Engineer: Our target is the ribosomal processing cysteine protease Prp from Eubacteriales, possibly just one domain of it, and the binder is a nanobody. Both structures and outcomes here are computed: every shift in binding is a prediction, not a measurement. Residues are numbered sequentially along each chain as shown, not by an antibody scheme.

Target sequence: MLTARFKLDRQDRVVSFHLDGHAGTAVKGENIICAAASAIAQTAIGSLQDIARIEPDYQAEDGLIRCQVLYNSEDRDQLIQAASLMGSVRIGCMQLEDSYGSQYITCIDER

Starting nanobody: DVQLQASGGGSVQAGGSLRLSCVASQNISRFFAVGWYRQVPGSQRERVALILLGIPKYAGSVEGRFTISRDNAKNSIYLQMNNLKPEDSAVYYCRARGGNEYWGQGTQVTVSS

In silico complex, binder last:
Amino acid sequence: MLTARFKLDRQDRVVSFHLDGHAGTAVKGENIICAAASAIAQTAIGSLQDIARIEPDYQAEDGLIRCQVLYNSEDRDQLIQAASLMGSVRIGCMQLEDSYGSQYITCIDER
Amino acid sequence: DVQLQASGGGSVQAGGSLRLSCVASQNISRFFAVGWYRQVPGSQRERVALILLGIPKYAGSVEGRFTISRDNAKNSIYLQMNNLKPEDSAVYYCRARGGNEYWGQGTQVTVSS
């Protein structure tokens, strides 16, 4: 099972996400879901770097992807871009949850 | 804030039909998932039908008998229920999900033998 945790600020922007779920017990279909969630997260990280021009605090390794953005830029367009990219990970993981079911991926919002 | 109003439930004999409606207070096109769930007292709420990114999905127990649809112009979600069985008796809840999740108040469906 994959757990996707999202920390939201007072403006409902995603400040950080934490994907955790390569527990070593293979259930049929888990590899596809982990690959899909990884693609969503890594696309967002790369887009933060190449589109928003923000260097996030992130770690990507087997069974774990985490990412955090501080939203401390004075450039309003850059902040909107970063919030949209971070938010897209949450929306994508929630869509995976609805597609496959909570026994495969569970999304958790934290404040 | 989004409010969902469910209606169309009632009593019907087995083999009959009902059409459930759910009207949203805001534009439903902003939700990536809309659907219908049902609950029998003492059990967990279960998914009946879902439209996810425009693609309908059904529980196996209702496939071929139920049809989910949406009308974005009327901000409405529908569940056409044909060939109803006593096992379909439940409170039916509509759901809309985007960044947040919203539920209707429920509408009772009772199918008698």

Engineer: How does the starting design sit on the target?

Analyst: In the model it lies mainly against a helical stretch of the target running from Arg90 to Ser99. Phe32, in the binder's CDR1, rests on target Ile91, Met94 and Gln95. In CDR2, Leu50 touches Asp98, and Leu52 covers Asp98 and Ser99. CDR3 brings charge: Arg95 forms a salt bridge with Asp98, while Arg97 pairs with Glu97 and Asp98 and also lies against Met94. The backbone of Gly99 hydrogen-bonds to target Arg90. From the framework, the side chain of Arg47 hydrogen-bonds to the backbone of Asp98. So the binder meets an acidic helix end with arginines and a greasier patch with Phe32.

Engineer: That design is the first incumbent. The opening round is Leu52His, in CDR2, where the leucine covers target Asp98 and Ser99. What does the imidazole do there?

Analyst: The swap is far inferior by the score, and the incumbent stays. The model no longer settles on a dependable placement, so there are no new contacts to read. A likely reason is that histidine is more polar than leucine and gives up greasy surface at this spot.

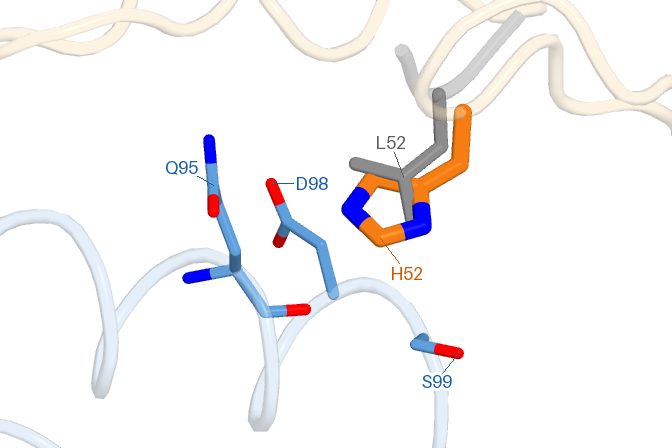
Leu52His in close-up, with the old side chain in gray, the new one in orange and target residues Gln95, Asp98 and Ser99 in blue. Each close-up shows one of several predicted models, with close polar atoms joined by dashes; the text counts only contacts that most of the models share.

Engineer: Next is Ala33Ser, in CDR1. The alanine makes only slight contact with target Asp98. What does a hydroxyl change?

Analyst: This version is superior by the score and becomes the incumbent, so Ser33 is carried forward. In the model, Ser33 hydrogen-bonds to Asp98. Serine is only slightly larger than alanine, so the gain plausibly comes from adding a polar group beside an acid without much extra bulk.

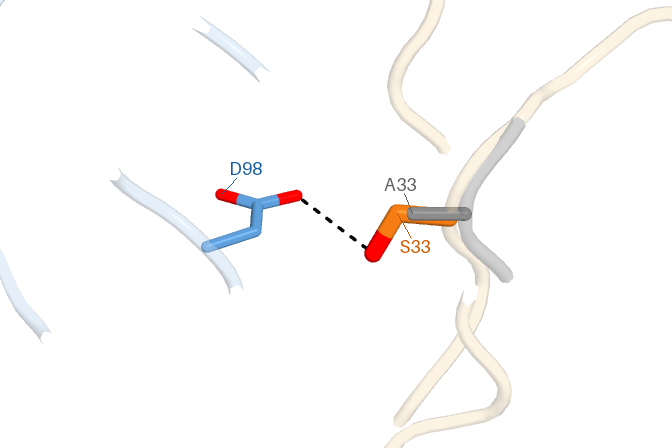
Ala33Ser in close-up, shown with target residue Asp98.

Engineer: With Ser33 in place, the round moves to Leu53Gln in CDR2. Leu53 sits at the margin, just grazing target Gln95. Does an amide there matter?

Analyst: Hardly: the two designs score about the same, and the incumbent is kept. Gln53 does lie more fully against Gln95 in the model, but that extra contact brings no predicted benefit. The contacts alone don't say why.

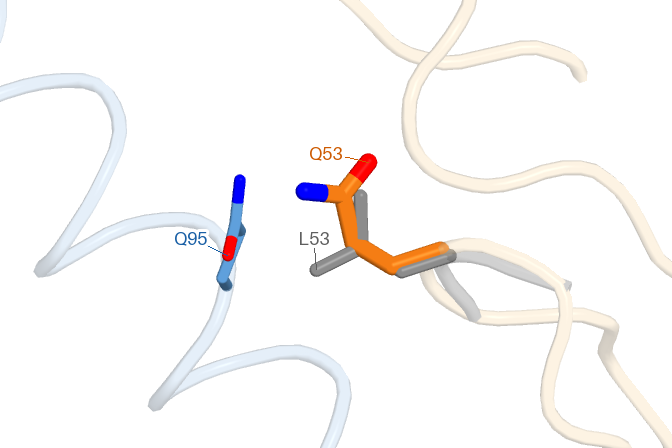
Leu53Gln in close-up, shown with target residue Gln95.

Engineer: Back to position 52, now with Leu52Phe. In this incumbent the leucine lies against target Gln95 and Ser99. Can a larger, aromatic side chain take over?

Analyst: The modelled interface deteriorates badly, and Leu52 remains. No trustworthy arrangement comes out for Phe52. Since phenylalanine is also greasy, the trouble may be its bulk; leucine is the smaller of the two.

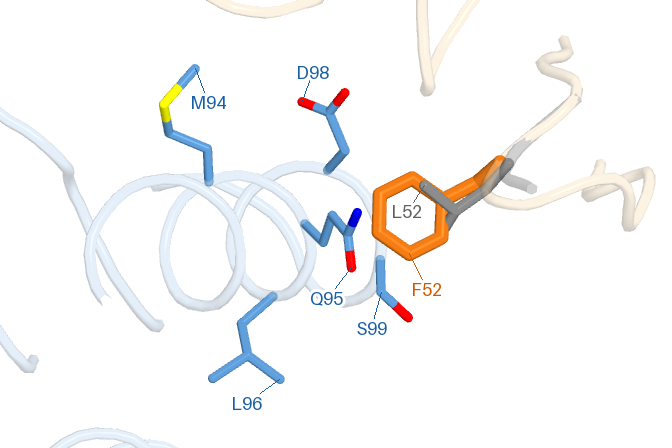
Leu52Phe in close-up, with the variant laid onto the earlier design's pose and target residues Met94, Gln95, Leu96, Asp98 and Ser99 drawn.

Engineer: Now Phe32Asn in CDR1. The phenylalanine spans Ile91, Met94 and Gln95 on the target helix. What happens when a small amide replaces that ring?

Analyst: It is far inferior by the score, so Phe32 stays. The predicted complex loses its definition, leaving no reliable contacts for Asn32. Asparagine is smaller and polar, and probably can't supply the greasy cover that Phe32 gives Ile91 and Met94.

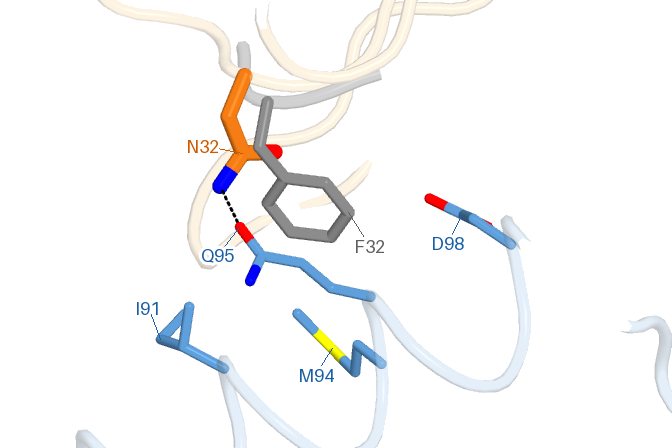
Phe32Asn in close-up, shown with target residues Ile91, Met94, Gln95 and Asp98.

Engineer: The following swap is Arg95Asn, in CDR3. Arg95 holds a salt bridge with target Asp98. Is a neutral polar side chain enough?

Analyst: Not by these predictions. The variant ranks far below the incumbent, which is unchanged, and the model offers no firm placement for Asn95. The simplest inference is charge: asparagine carries none, so it cannot form a salt bridge with Asp98.

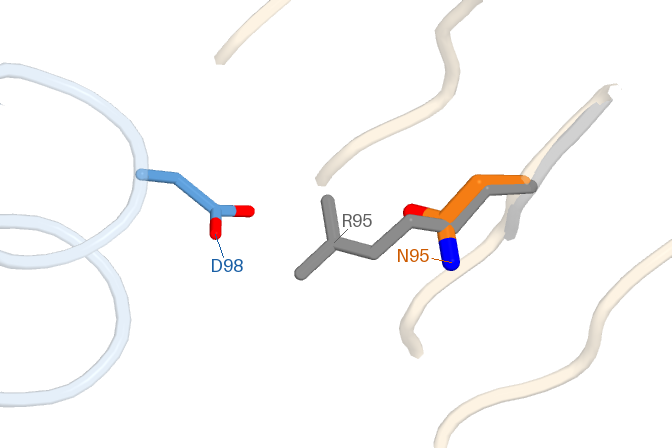
Arg95Asn in close-up, with the variant laid onto the earlier design's pose and target residue Asp98 drawn.

Engineer: Position 32 again, this time Phe32Tyr. The incumbent's phenylalanine still covers Ile91, Met94 and Gln95. Tyrosine keeps the ring and adds a hydroxyl, so how does it fare?

Analyst: Far worse, by a large margin in the score; Phe32 is retained. Once more the model gives no settled pose. Because the aromatic ring is preserved, the added hydroxyl is the suspect: it may be poorly accommodated against this largely greasy patch.

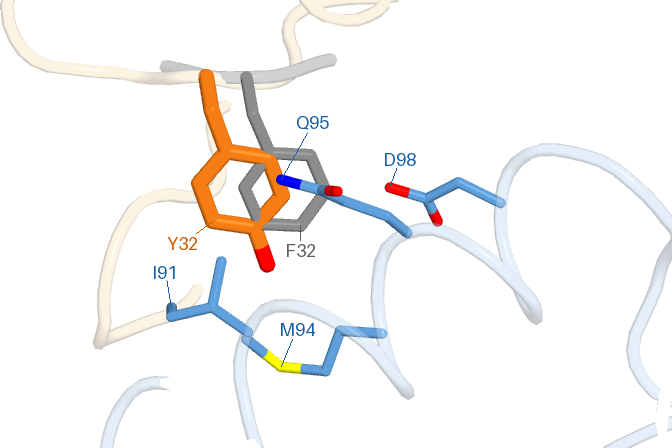
Phe32Tyr in close-up, shown with target residues Ile91, Met94, Gln95 and Asp98.

Engineer: The next round is Gly99Tyr, in CDR3. Glycine has no side chain to offer; its contribution is a backbone hydrogen bond to target Arg90. What does a tyrosine do from there?

Analyst: The modelled interface improves, and this design becomes the incumbent, now carrying Ser33 and Tyr99. The backbone bond to Arg90 survives. The new side chain also lies against Asp12 and Ile91 and hydrogen-bonds to the backbone of Asp12, in a target loop the starting design did not reach. Tyrosine likely helps by supplying both an aromatic surface and a polar hydroxyl where there was no side chain.

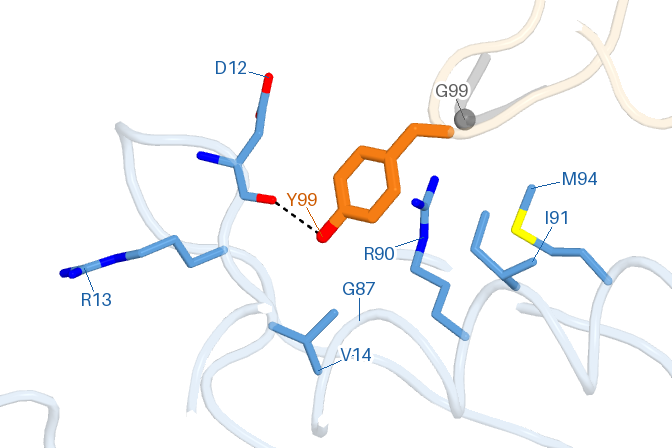
Gly99Tyr in close-up, shown with target residues Asp12, Arg13, Val14, Gly87, Arg90, Ile91 and Met94.

Engineer: Leu52His returns, but on the incumbent with Ser33 and Tyr99. Leu52 now touches Gln95, Asp98 and Ser99. Does the new setting alter the verdict?

Analyst: It alters the size, not the direction. His52 is inferior by the score, though less drastically than in the original background, and Leu52 stays. This time the model does place it: His52 keeps all three neighbors and adds hydrogen bonds to Ser99 and to the backbone of Gln95. By contact alone it looks richer, so the contacts don't explain the loss. The cost of burying a more polar ring is one possibility.

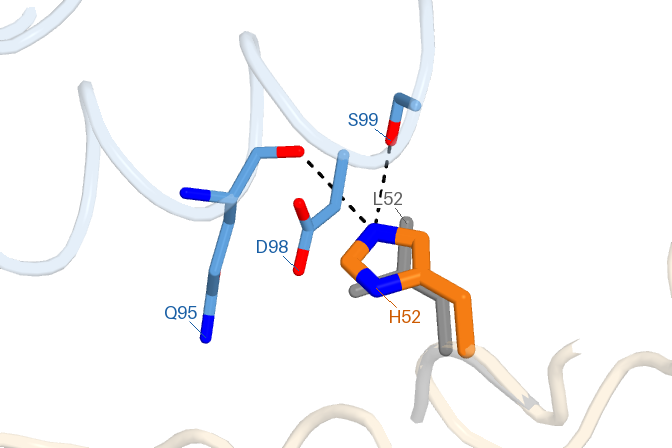
Leu52His on the later incumbent in close-up, shown with target residues Gln95, Asp98 and Ser99.

Engineer: Then Ser33Tyr, in CDR1, where the serine hydrogen-bonds to target Asp98. Tyrosine also carries a hydroxyl, on a much larger side chain. Does it serve as well?

Analyst: No, it falls far below the incumbent, and Ser33 is kept. The model can't place the complex with any assurance. With a hydroxyl present in both residues, the extra size is the likelier problem.

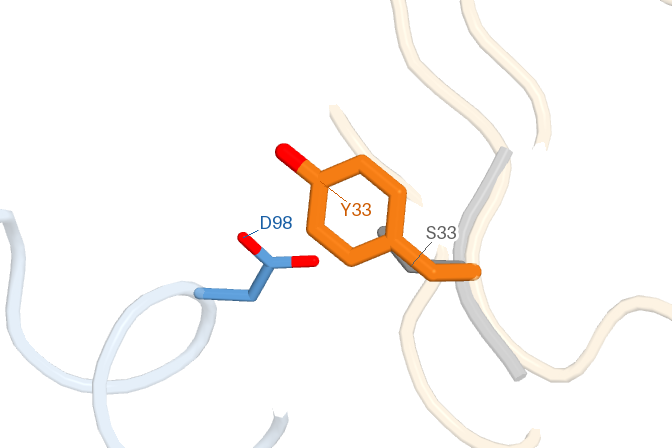
Ser33Tyr in close-up, with the variant laid onto the earlier design's pose and target residue Asp98 drawn.

Engineer: Arg97Lys is next, in CDR3. Arg97 forms salt bridges with Glu97 and Asp98, lies against Met94 and hydrogen-bonds to that residue's backbone. Lysine keeps the positive charge. Is that sufficient?

Analyst: Apparently not: the swap is far inferior by the score, and the incumbent holds. No dependable contacts emerge for Lys97. Positive charge alone therefore seems inadequate here. Arginine's larger, flatter charged group can form more hydrogen bonds, which may be what lets it serve several neighbors together.

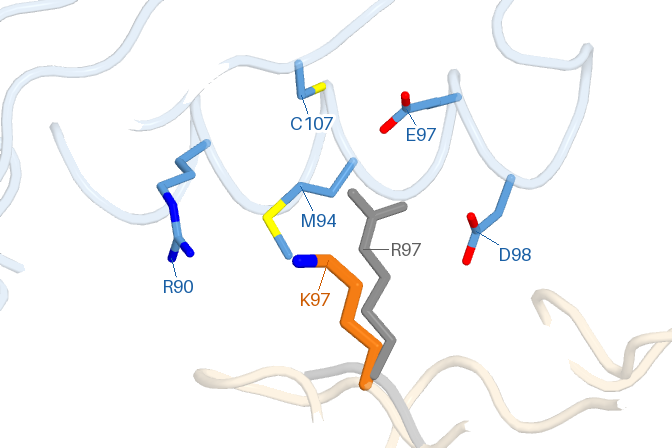
Arg97Lys in close-up, with the variant laid onto the earlier design's pose and target residues Arg90, Met94, Glu97, Asp98 and Cys107 drawn.

Engineer: Now Ser33Asn. The serine's role is its hydrogen bond to Asp98, and asparagine can form hydrogen bonds too. Is it a fair substitute?

Analyst: The modelled interface deteriorates strongly, and Ser33 stays. Asn33 does keep the bond to Asp98, but the surroundings shift. Arg95 loses its salt bridge with Asp98, Arg47 loses its bond to the backbone of Asp98, and Phe32 comes away from Ile91. Leu53 gains contact with Gln95 and Tyr99 with Arg90, evidently too little to compensate. Asparagine's greater size may be what disturbs the neighbors.

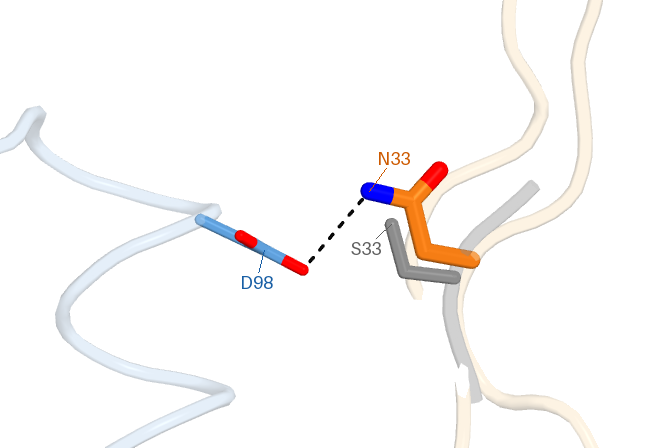
Ser33Asn in close-up, shown with target residue Asp98.

Engineer: The round after that is Gly98Asn in CDR3, where the glycine makes only marginal contact with target Ile91 and Met94. Does a side chain add anything?

Analyst: It is inferior by the score, and Gly98 remains. Asn98 has the same marginal contact with Ile91 and Met94, so nothing at the interface accounts for the drop. Glycine is unusually flexible, and losing that freedom in the loop could matter, but this is only a guess.

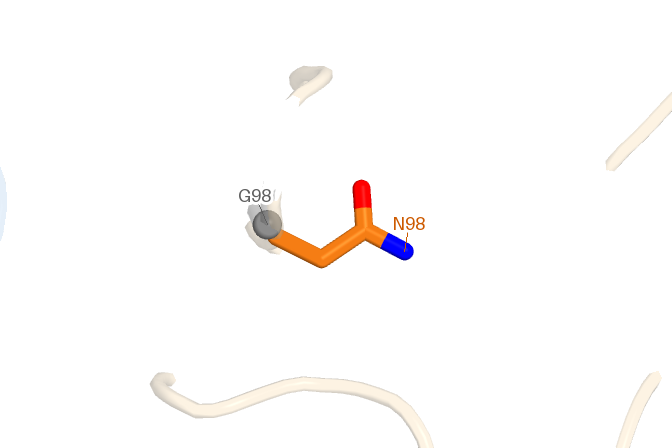
Gly98Asn in close-up, where no target residue is close enough to be drawn.

Engineer: Position 33 once more, with Ser33Leu. The serine's hydrogen bond to Asp98 is at stake, and leucine brings a greasy side chain. What follows?

Analyst: Another large drop; the incumbent keeps Ser33. The model finds no convincing pose. Leucine is both bulkier than serine and unable to hydrogen-bond through its side chain, so either property could be to blame beside an acid.

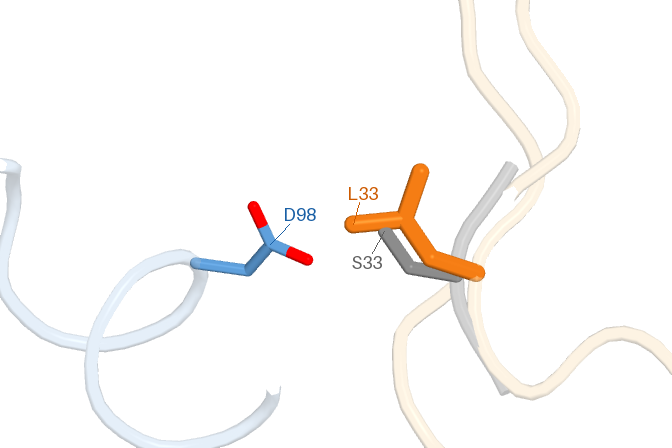
Ser33Leu in close-up, shown with target residue Asp98.

Engineer: Tyr99Leu tests the CDR3 tyrosine. Tyr99 touches Asp12 and Ile91, bonds to the backbone of Asp12 through its side chain, and reaches Arg90 through its own backbone. How much of that can leucine retain?

Analyst: Only part, and the design is far inferior by the score, so Tyr99 stays. Leu99 keeps the backbone bond to Arg90 and the contact with Ile91, but everything to Asp12 disappears. Leucine has neither a hydroxyl nor an aromatic ring, which probably explains the lost reach to that loop.

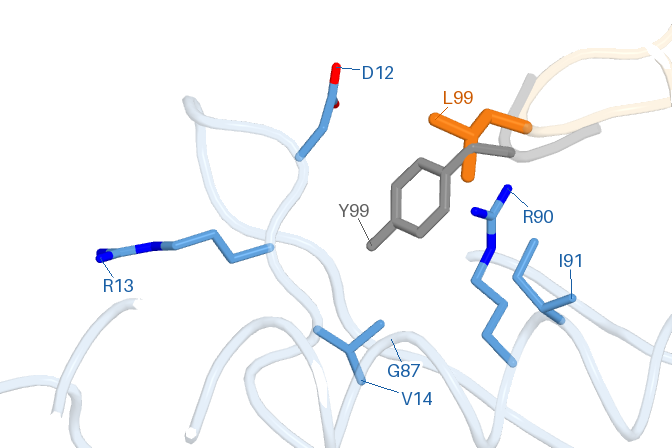
Tyr99Leu in close-up, shown with target residues Asp12, Arg13, Val14, Gly87, Arg90 and Ile91.

Engineer: And Phe32His? The phenylalanine covers Ile91, Met94 and Gln95; histidine is a smaller, more polar ring.

Analyst: It is inferior by the score, though not as severely as asparagine or tyrosine at this position, and Phe32 is kept. His32 holds on to Ile91 but loses Met94 and Gln95. Elsewhere, Leu52 comes away from Asp98, while Arg47 gains a hydrogen bond to the backbone of Ser99. The more polar ring likely makes a weaker greasy contact.

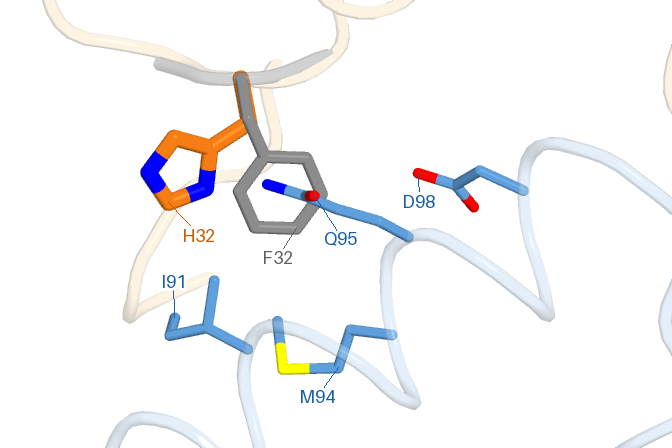
Phe32His in close-up, shown with target residues Ile91, Met94, Gln95 and Asp98.

Engineer: Now Asn100Phe, beside Tyr99 in CDR3. Asn100 has no steady contact with the target. What does a large aromatic side chain do there?

Analyst: This one is superior by the score and becomes the incumbent. Phe100 lies against target Asp12, joining Tyr99 at that loop. The plausible gain is simply added surface from a side chain that previously contributed none.

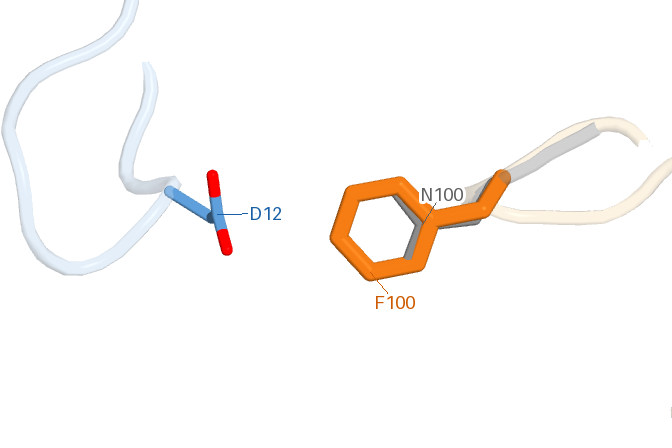
Asn100Phe in close-up, shown with target residue Asp12.

Engineer: Where does that leave the design overall?

Analyst: That incumbent is the overall best. It combines Ala33Ser, Gly99Tyr and Asn100Phe, and is predicted to be far superior to the starting design, with a confidently modelled interface.

Final nanobody: DVQLQASGGGSVQAGGSLRLSCVASQNISRFFSVGWYRQVPGSQRERVALILLGIPKYAGSVEGRFTISRDNAKNSIYLQMNNLKPEDSAVYYCRARGYFEYWGQGTQVTVSS

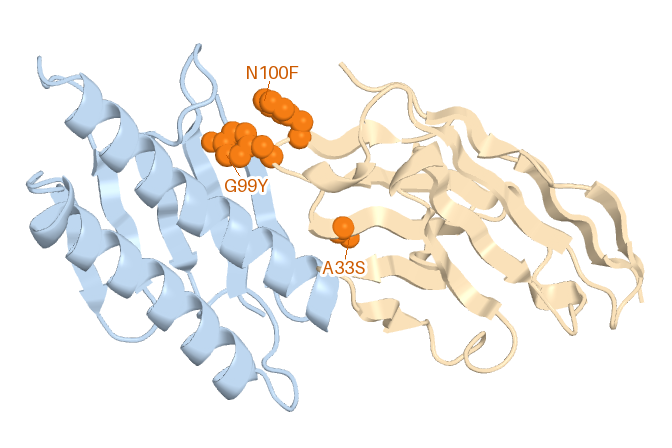
The whole final complex, with the target in pale blue, the binder in pale orange and the side chains that differ from the start as orange spheres.

Engineer: So what does this target want from a binder?

Analyst: The predictions favor a positively charged, tightly fitted center with aromatic reach at one edge. For the acidic end of the helix, they favor arginine at 95 and 97, facing Asp98 and Glu97; neutral asparagine at 95 and even charged lysine at 97 fare far worse. Arg47 and Leu50 also contact Asp98, but no swap tests them directly.

At 33, a small side chain that can hydrogen-bond to Asp98 is favored. Serine beats alanine, while asparagine, leucine and tyrosine all do much worse, so bulk is best avoided there. At 52, keep leucine: phenylalanine and histidine both lose, even when histidine gains hydrogen bonds. At 32, keep the plain phenylalanine over Ile91, Met94 and Gln95, since asparagine, tyrosine and histidine all score lower.

Toward the loop at Asp12, aromatic side chains are favored: tyrosine at 99, where leucine fails to hold the loop, and phenylalanine at 100, though only that one replacement is tried. Glycine is preferred to asparagine at 98, for reasons the contacts don't show, and position 53 seems indifferent to leucine or glutamine. The broader lesson is that a new contact is not automatically a gain: its value depends on what the side chain costs and on whether its neighbors keep their own.